# A nanobody against an anti-sigma factor antagonist

Target, an anti-sigma factor antagonist from Candidatus Omnitrophota (possibly a single domain): MHVAITEHSGVTVINIKGDIDINNSPEMKKFFDQVVREKRDKVLINLELVDYVDSSGLATLVEIYKKLRVYGGKLKLAKLSLKVKGLFEITKLNKLFDIVETESELYNFS

Starting nanobody: QVQLVETGGGLVQPGGSLRLSCTASGFSIRYSVLTWYRQAPGKQRELVAVIIDENSYINYTDSVRGRFTISRDNTKNMVYLQMNSLKPEDTAVYYCNVYNLESWGQGTQVTVSS

Predicted structure:
Amino acid sequence: MHVAITEHSGVTVINIKGDIDINNSPEMKKFFDQVVREKRDKVLINLELVDYVDSSGLATLVEIYKKLRVYGGKLKLAKLSLKVKGLFEITKLNKLFDIVETESELYNFS
Amino acid sequence: QVQLVETGGGLVQPGGSLRLSCTASGFSIRYSVLTWYRQAPGKQRELVAVIIDENSYINYTDSVRGRFTISRDNTKNMVYLQMNSLKPEDTAVYYCNVYNLESWGQGTQVTVSS
Repeated sequence: MHVAITEHSGVTVINIKGDIDINNSPEMKKFFDQVVREKRDKVLINLELVDYVDSSGLATLVEIYKKLRVYGGKLKLAKLSLKVKGLFEITKLNKLFDIVETESELYNFS
Repeated sequence: QVQLVETGGGLVQPGGSLRLSCTASGFSIRYSVLTWYRQAPGKQRELVAVIIDENSYINYTDSVRGRFTISRDNTKNMVYLQMNSLKPEDTAVYYCNVYNLESWGQGTQVTVSS
């Protein structure tokens, strides 16, 4: 698993590549905690290159969502693969998260 | 030899309660997304409840919210469904499952009738 944080038009972009599971979700959480400590108000997690997420990975995503809401930060998840999208639909996480697909939606946090 | 065995079903009057159990073998449920589904005769199988873990995310289909409680015991490799205030529309065969697992158990029949 690889994580890179970039900036685009005032949006903090967390780019994740590879599977998310118990073996690497603690590392991902360190990046998420850094973003929260910095009180970033617009966060986009790019999941385009993620084909698998286990329950520890899902829990870590829910955690950053909850932590951002504490100070009014906003979270988007972008470009879910078909497998990950199916997981979000069955868990109803697609109703919790703001999930976006198109380029026009990625950076518009109005 | 992955197996899921559902138990705890039965005949109950409206307003009654049942506790369903699902024993998993051949794999550990510890890092799995766990679900309960149900299927009434002539209907499609529908999601009832999902648990990621007890501390972060549990969700229910709207018709059972507030009446059913999903839980897990990772030490015993089991998942549970507590069903309270049962209604005739809850009559179905109930199945547990693990996300991405293609194997299903036989299910356990729940019948709610007066």

The site combines target helix residues, including Ser55, Leu58, Lys83, Leu87, Ile90, Thr91 and Leu93, with loop residues such as Ile22, Tyr52 and Lys92. Numbering is sequential along each chain, not an antibody scheme. All structures and outcomes here come from prediction, and no binding has been measured.

## The central contacts and CDR3

Q: What do V33I in CDR1, I52V in CDR2 and Y99W in CDR3 do to the starting design?

A: The variant is expected to be a much stronger binder and becomes the best design so far. Binder Ile33 keeps valine's contacts with target Ser55 and Leu87 and adds Asp54 and Leu58. Val52 stays against target Ser55 and Leu58, exchanging Ala59 and Leu93 for Thr91. Trp99 gives up tyrosine's hydrogen bonds to the target backbone and lies against its Tyr52, Lys83 and Leu87. Better nonpolar fit may explain the gain, though no single mutation can be credited.

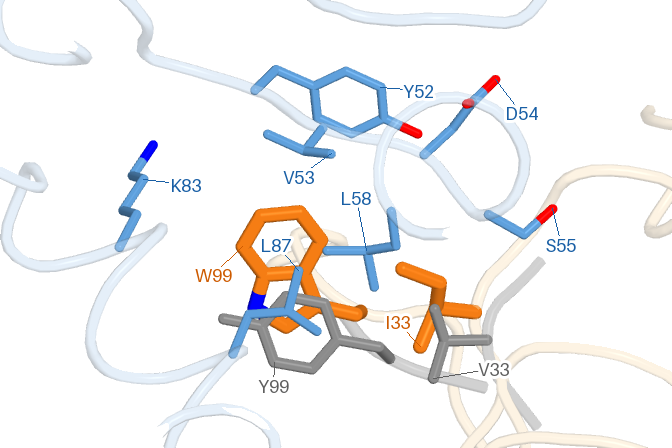
Y99W and V33I near target Tyr52, Ser55, Leu58 and Leu87, with old side chains gray, new ones orange and target residues blue. Only one of the repeated predictions is pictured each time, with dashes for its possible hydrogen bonds; the text goes by what most predictions agree on, which may be fewer bonds.

Q: How does N100L in CDR3 fare?

A: It is expected to be a much weaker binder. Leucine keeps asparagine's contact with target Tyr52 and adds Lys83, so touching more of the target need not help.

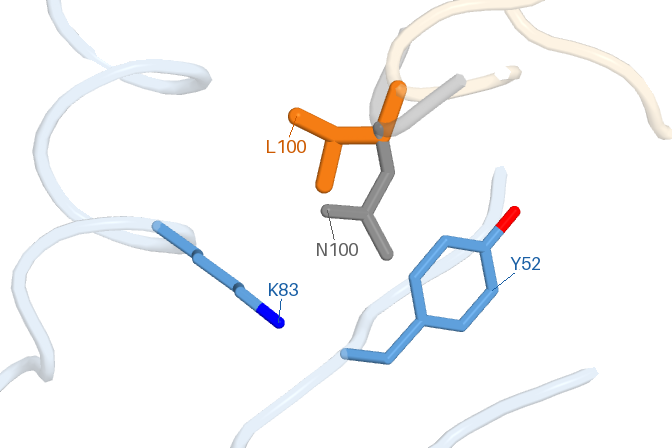
N100L beside target Tyr52 and Lys83.

Q: And N100G?

A: This variant is expected to be a stronger binder and is carried forward. Glycine leaves target Tyr52 and only grazes Lys83. Removing the side chain may relieve crowding or let the loop bend more easily.

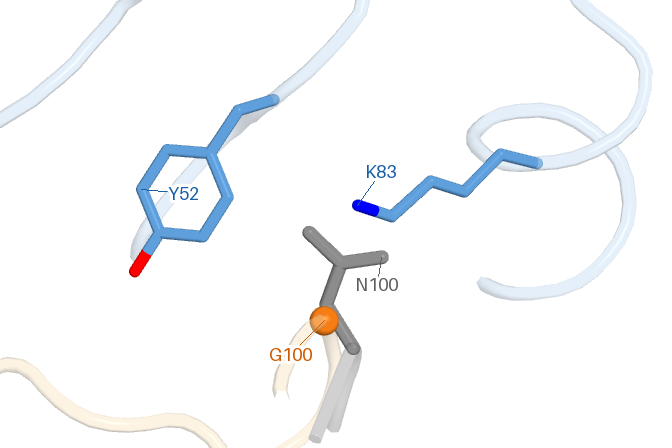
N100G with target Tyr52 and Lys83.

## Across the binding loops

Q: What follows from S32I and I33T in CDR1?

A: A much weaker binder is expected, with no reliable placement on the target. Binder Ser32 only brushes target Ser55, whereas Ile33 reaches Leu58 and Leu87, which the smaller, polar threonine may cover poorly.

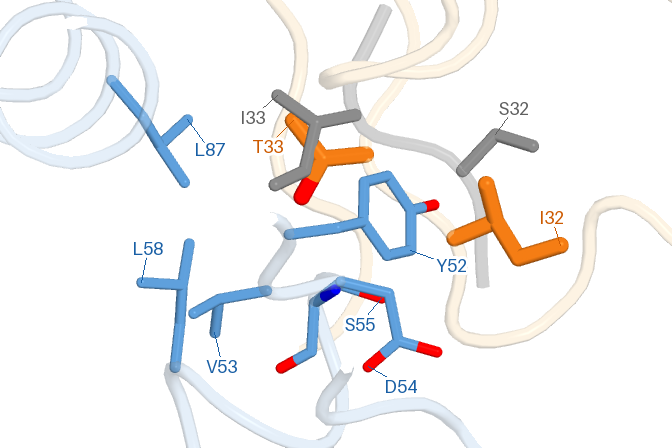
I33T and S32I near target Ser55, Leu58 and Leu87.

Q: What about R30K, V52N and W99Y, one in each loop?

A: The variant is expected to be a far weaker binder, and its position is uncertain. Binder Arg30 hardly meets the target, so the likelier causes are a polar asparagine facing target Leu58 and the loss of tryptophan's broad ring.

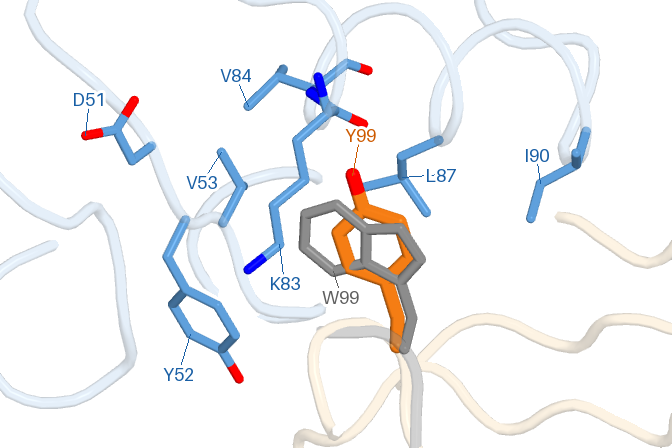
W99Y, overlaid on the earlier pose, near target Tyr52, Lys83 and Leu87.

Q: How do V50I in CDR2 and W99V and G100D in CDR3 combine?

A: They are expected to make a much weaker binder, which the model cannot place dependably. Isoleucine adds bulk where binder Val50 meets target Ile90 and Thr91. Valine is probably too short to span target Tyr52, Val53, Lys83, Val84 and Leu87 as Trp99 now does, and aspartate puts a charge next door.

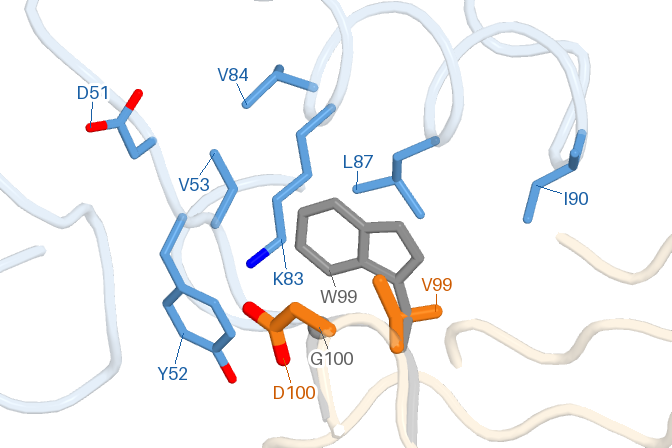
W99V and G100D, overlaid on the earlier pose, near target Tyr52, Lys83 and Leu87.

Q: What if V52I and W99Y restore the starting residues?

A: This is expected to be a far weaker binder, with no settled pose. The pair gives up binder Val52's fit against target Ser55, Leu58 and Thr91 along with the tryptophan, suggesting that Ile33 and Gly100 are not enough on their own.

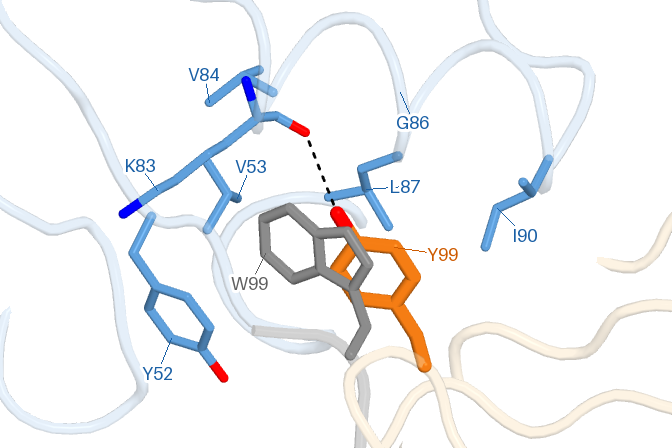
W99Y among target Tyr52, Lys83, Leu87 and Ile90.

Q: What comes of Y57N in CDR2 with W99F?

A: Expect a much weaker binder, without a trustworthy pose. Binder Tyr57 rests on target Val62 and Leu93, nonpolar partners that may suit asparagine poorly. Phenylalanine stays aromatic but offers less surface than tryptophan.

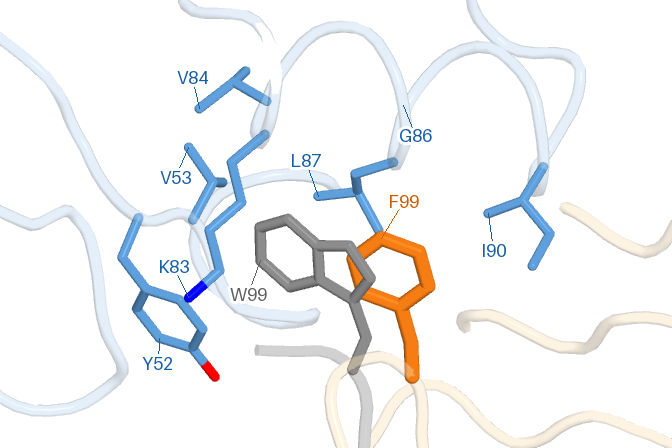
W99F near target Tyr52, Lys83 and Leu87.

Q: How does I33T fare alongside N59G in CDR2?

A: The variant is expected to be a much weaker binder, and its docking is unresolved. Binder Asn59 hydrogen-bonds to the backbone of target Ile90 and touches Thr91 and Lys92. Glycine has no side chain to offer them, while threonine thins the nonpolar surface at binder position 33.

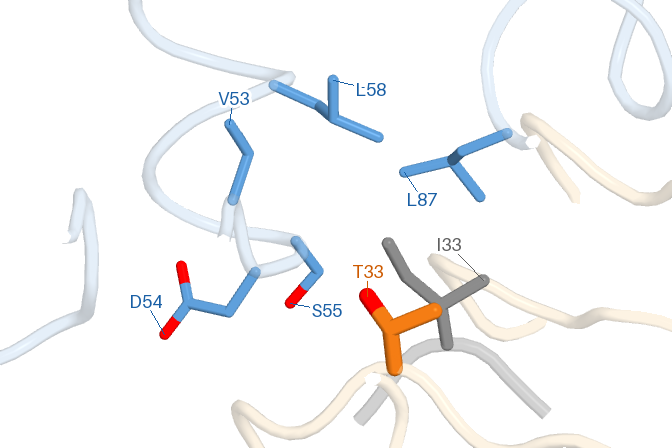
I33T facing target Ser55, Leu58 and Leu87.

Q: What does G100Q do by itself?

A: It is expected to give a far weaker binder. Glutamine meets target Tyr52, and the interface shifts. Binder Trp99 gains target Gly86 and Ile90 and Tyr57 gains a hydrogen bond, but Val50 loses target Ile90, Val52 loses Thr91, and Asn59 loses its hydrogen bond. A side chain here seems to disturb the fit elsewhere.

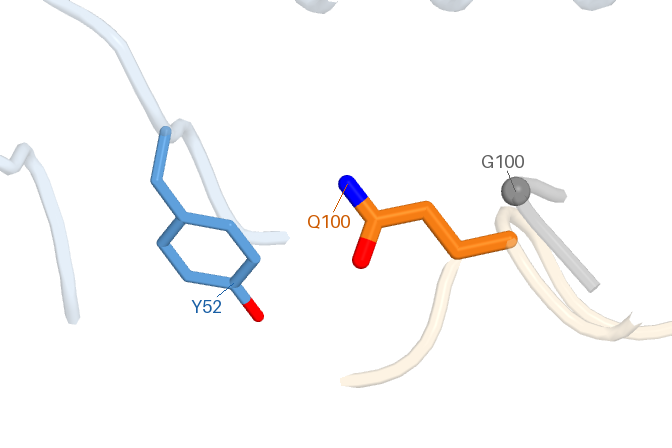
G100Q by target Tyr52, with the old binder overlaid on the new pose.

Q: What happens with I33V, V50W and G100E?

A: A much weaker binder is expected, with no clear pose. Valine shortens the reach toward target Leu58, tryptophan may crowd target Ile90 and Thr91, and glutamate fills binder position 100. Their effects cannot be separated.

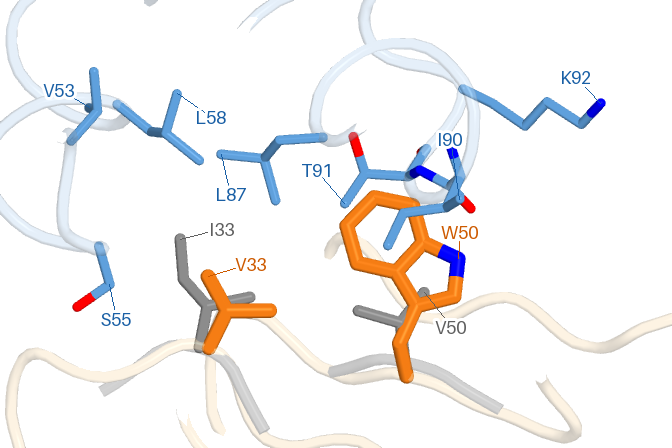
I33V and V50W, overlaid on the earlier pose, near target Leu58, Leu87, Ile90 and Thr91.

Q: And with I33Q, V50L and V52N?

A: This variant is also expected to be a far weaker binder, and its placement is doubtful. Binder Ile33 and Val52 both press on target Leu58, where polar amides would probably be buried without good partners. Leucine also reshapes the contact with target Ile90.

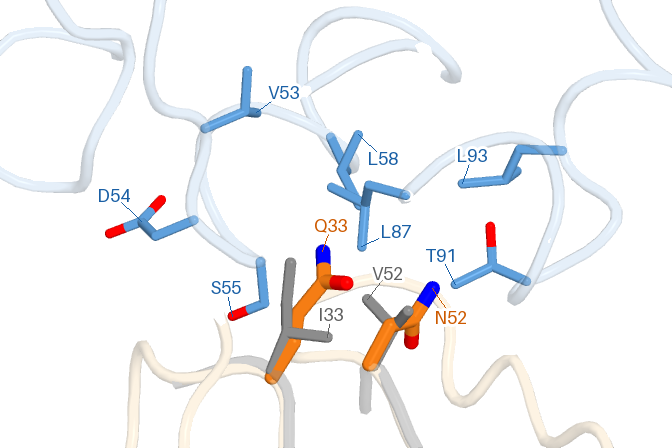
I33Q and V52N, overlaid on the earlier pose, around target Ser55, Leu58 and Leu87.

## CDR2 and its neighbours

Q: What is the effect of Y57G and W99Y with E102G in CDR3?

A: The result is expected to be a much weaker binder, lacking a reliable pose. Binder Glu102 has no consistent partner on the target, so losing the ring against target Val62 and Leu93 and shrinking the one against Leu87 are the likelier causes.

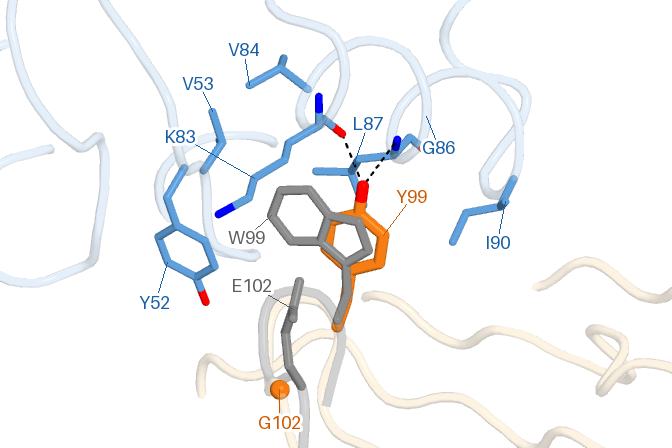
W99Y and E102G, with target Tyr52, Lys83 and Leu87.

Q: How about S32K with Y57I?

A: The variant is expected to be a stronger binder and becomes the best design so far. Binder Ile57 keeps target Leu93 and trades Val62 for Thr91, which Val50 and Val52 also touch. Lys32 brushes target Tyr52 as well as Ser55. Compact packing around target Thr91 may help, but either mutation could be responsible.

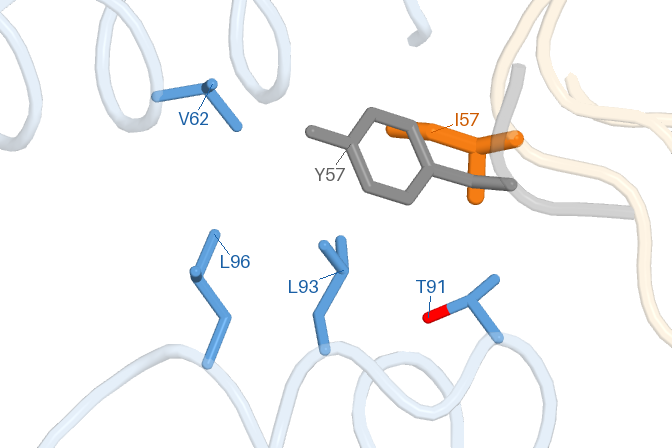
Y57I among target Val62, Thr91, Leu93 and Leu96.

Q: What do Y31H in CDR1 and V50L do?

A: They are expected to yield a much weaker binder. Histidine retains tyrosine's contact with target Ile22 and the backbone hydrogen bonds with Ser55, and leucine still meets target Ile90 and Thr91. Only binder Asn59's contact with target Thr91 disappears, so the contacts hardly explain the drop.

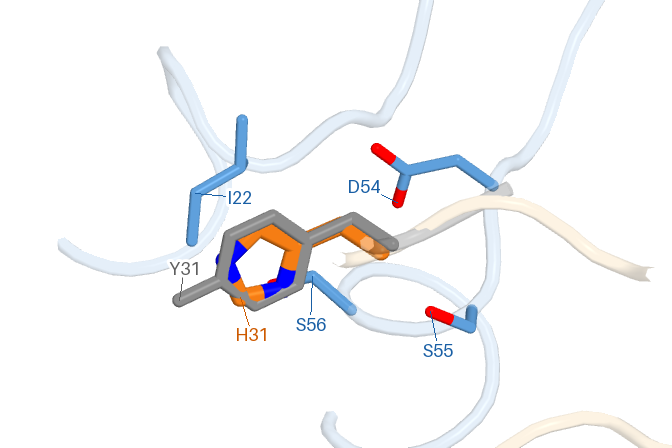
Y31H near target Ile22 and Ser55.

Q: What of Y31K and T35Q in CDR1, together with V52I?

A: A far weaker binder is expected, with an uncertain pose. Lysine replaces the ring on target Ile22 with a flexible, charged chain. Glutamine lengthens a residue that only skims target Ile90, and isoleucine may crowd target Leu58.

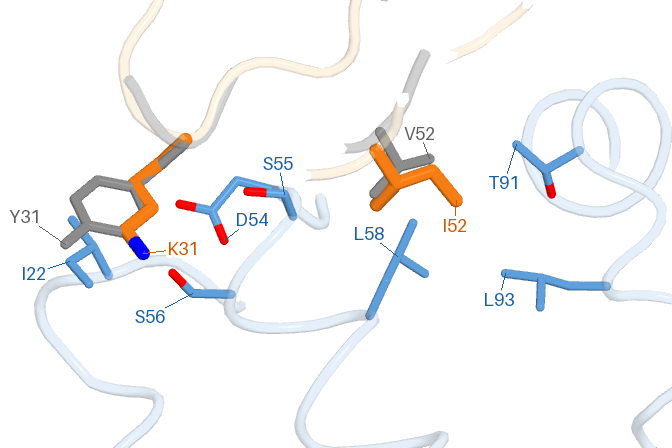
Y31K and V52I near target Ile22, Ser55, Leu58 and Thr91.

Q: How does K32S with I57L compare?

A: It is expected to be a weaker binder. Leucine keeps target Leu93 but misses Thr91, and serine loses the faint touch on target Tyr52. Isoleucine's branching may fit better, though the serine could share the blame.

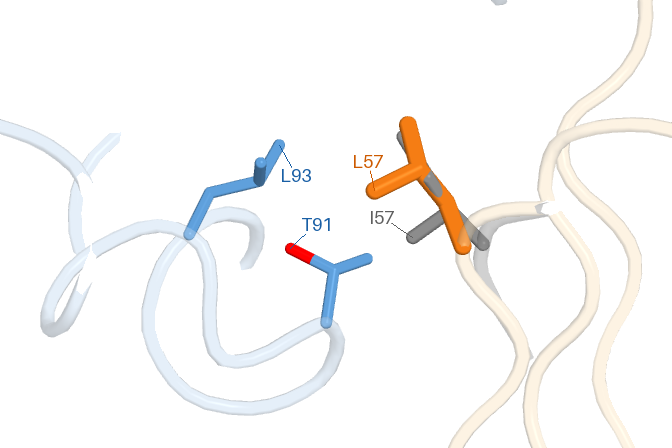
I57L beside target Thr91 and Leu93.

## The aromatic contacts

Q: What does W99Y do alone?

A: The variant is expected to be a weaker binder. Tyrosine hydrogen-bonds to the backbone of target Lys83 and Leu87 and adds Gly86 and Ile90, but leaves Tyr52. Tryptophan's broad packing appears to be worth more than those bonds.

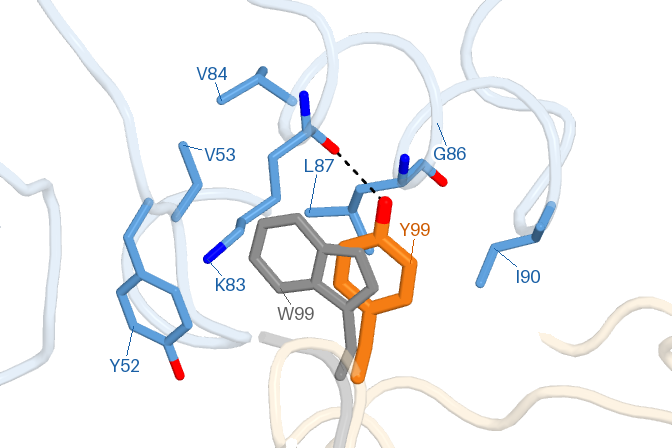
W99Y with target Tyr52, Lys83, Gly86, Leu87 and Ile90.

Q: What results from Y31L, V52Y and G100S?

A: This is expected to be a much weaker binder, with no dependable placement. Leucine removes the ring from target Ile22, tyrosine may be too large beside target Leu58 and Thr91, and serine returns a side chain to binder position 100.

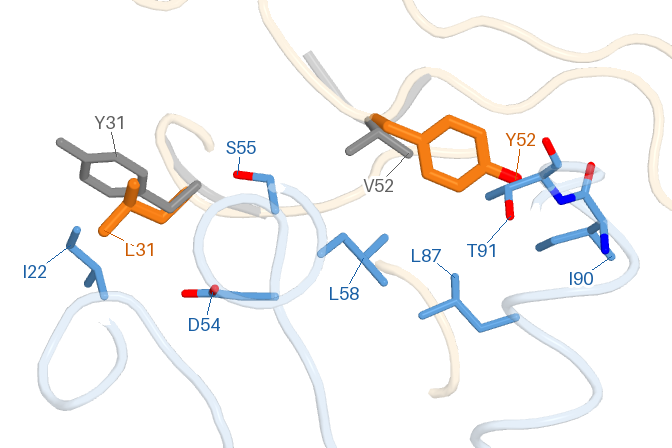
V52Y and Y31L, overlaid on the earlier pose, near target Ile22, Ser55, Leu58 and Thr91.

## What the target wants

The best design overall carries S32K, V33I, I52V, Y57I, Y99W and N100G. It has a confidently predicted interface and is expected to be a much stronger binder than the start.

Its sequence: QVQLVETGGGLVQPGGSLRLSCTASGFSIRYKILTWYRQAPGKQRELVAVIVDENSIINYTDSVRGRFTISRDNTKNMVYLQMNSLKPEDTAVYYCNVWGLESWGQGTQVTVSS

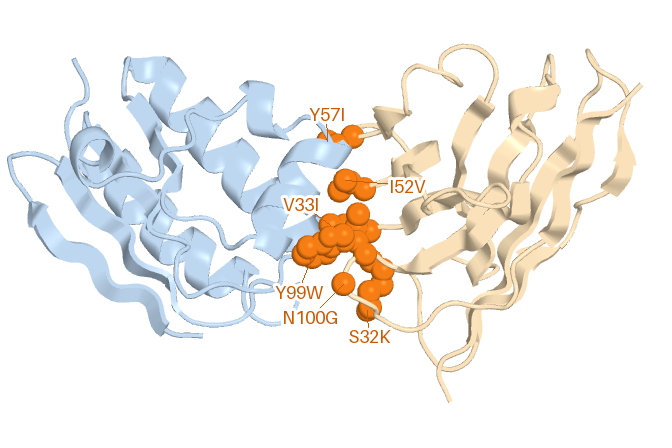
The whole complex, with the target pale blue, the binder pale orange and side chains that differ from the start as orange spheres.

The predictions favor compact, branched nonpolar side chains across the target's helices. Binder Ile33 and Val52 cover target Ser55 and Leu58, Val50 and framework Leu47 meet target Ile90, and Ile57 lies on target Thr91 and Leu93. Binder Tyr31 sits on target Ile22 while its backbone bonds to Ser55, and Asn59 bonds to the backbone of target Ile90. Lys32 makes only light contact.

The clearest preferences, tested by single mutations, are in CDR3: tryptophan at binder position 99, against target Tyr52, Lys83 and Leu87, and glycine at 100, where asparagine, leucine and glutamine all fare worse. More tentatively, since these mutations come only in combination, the predictions favor keeping Tyr31 and Asn59 and avoiding polar residues at binder positions 33 and 52 or extra bulk at 50 and 52.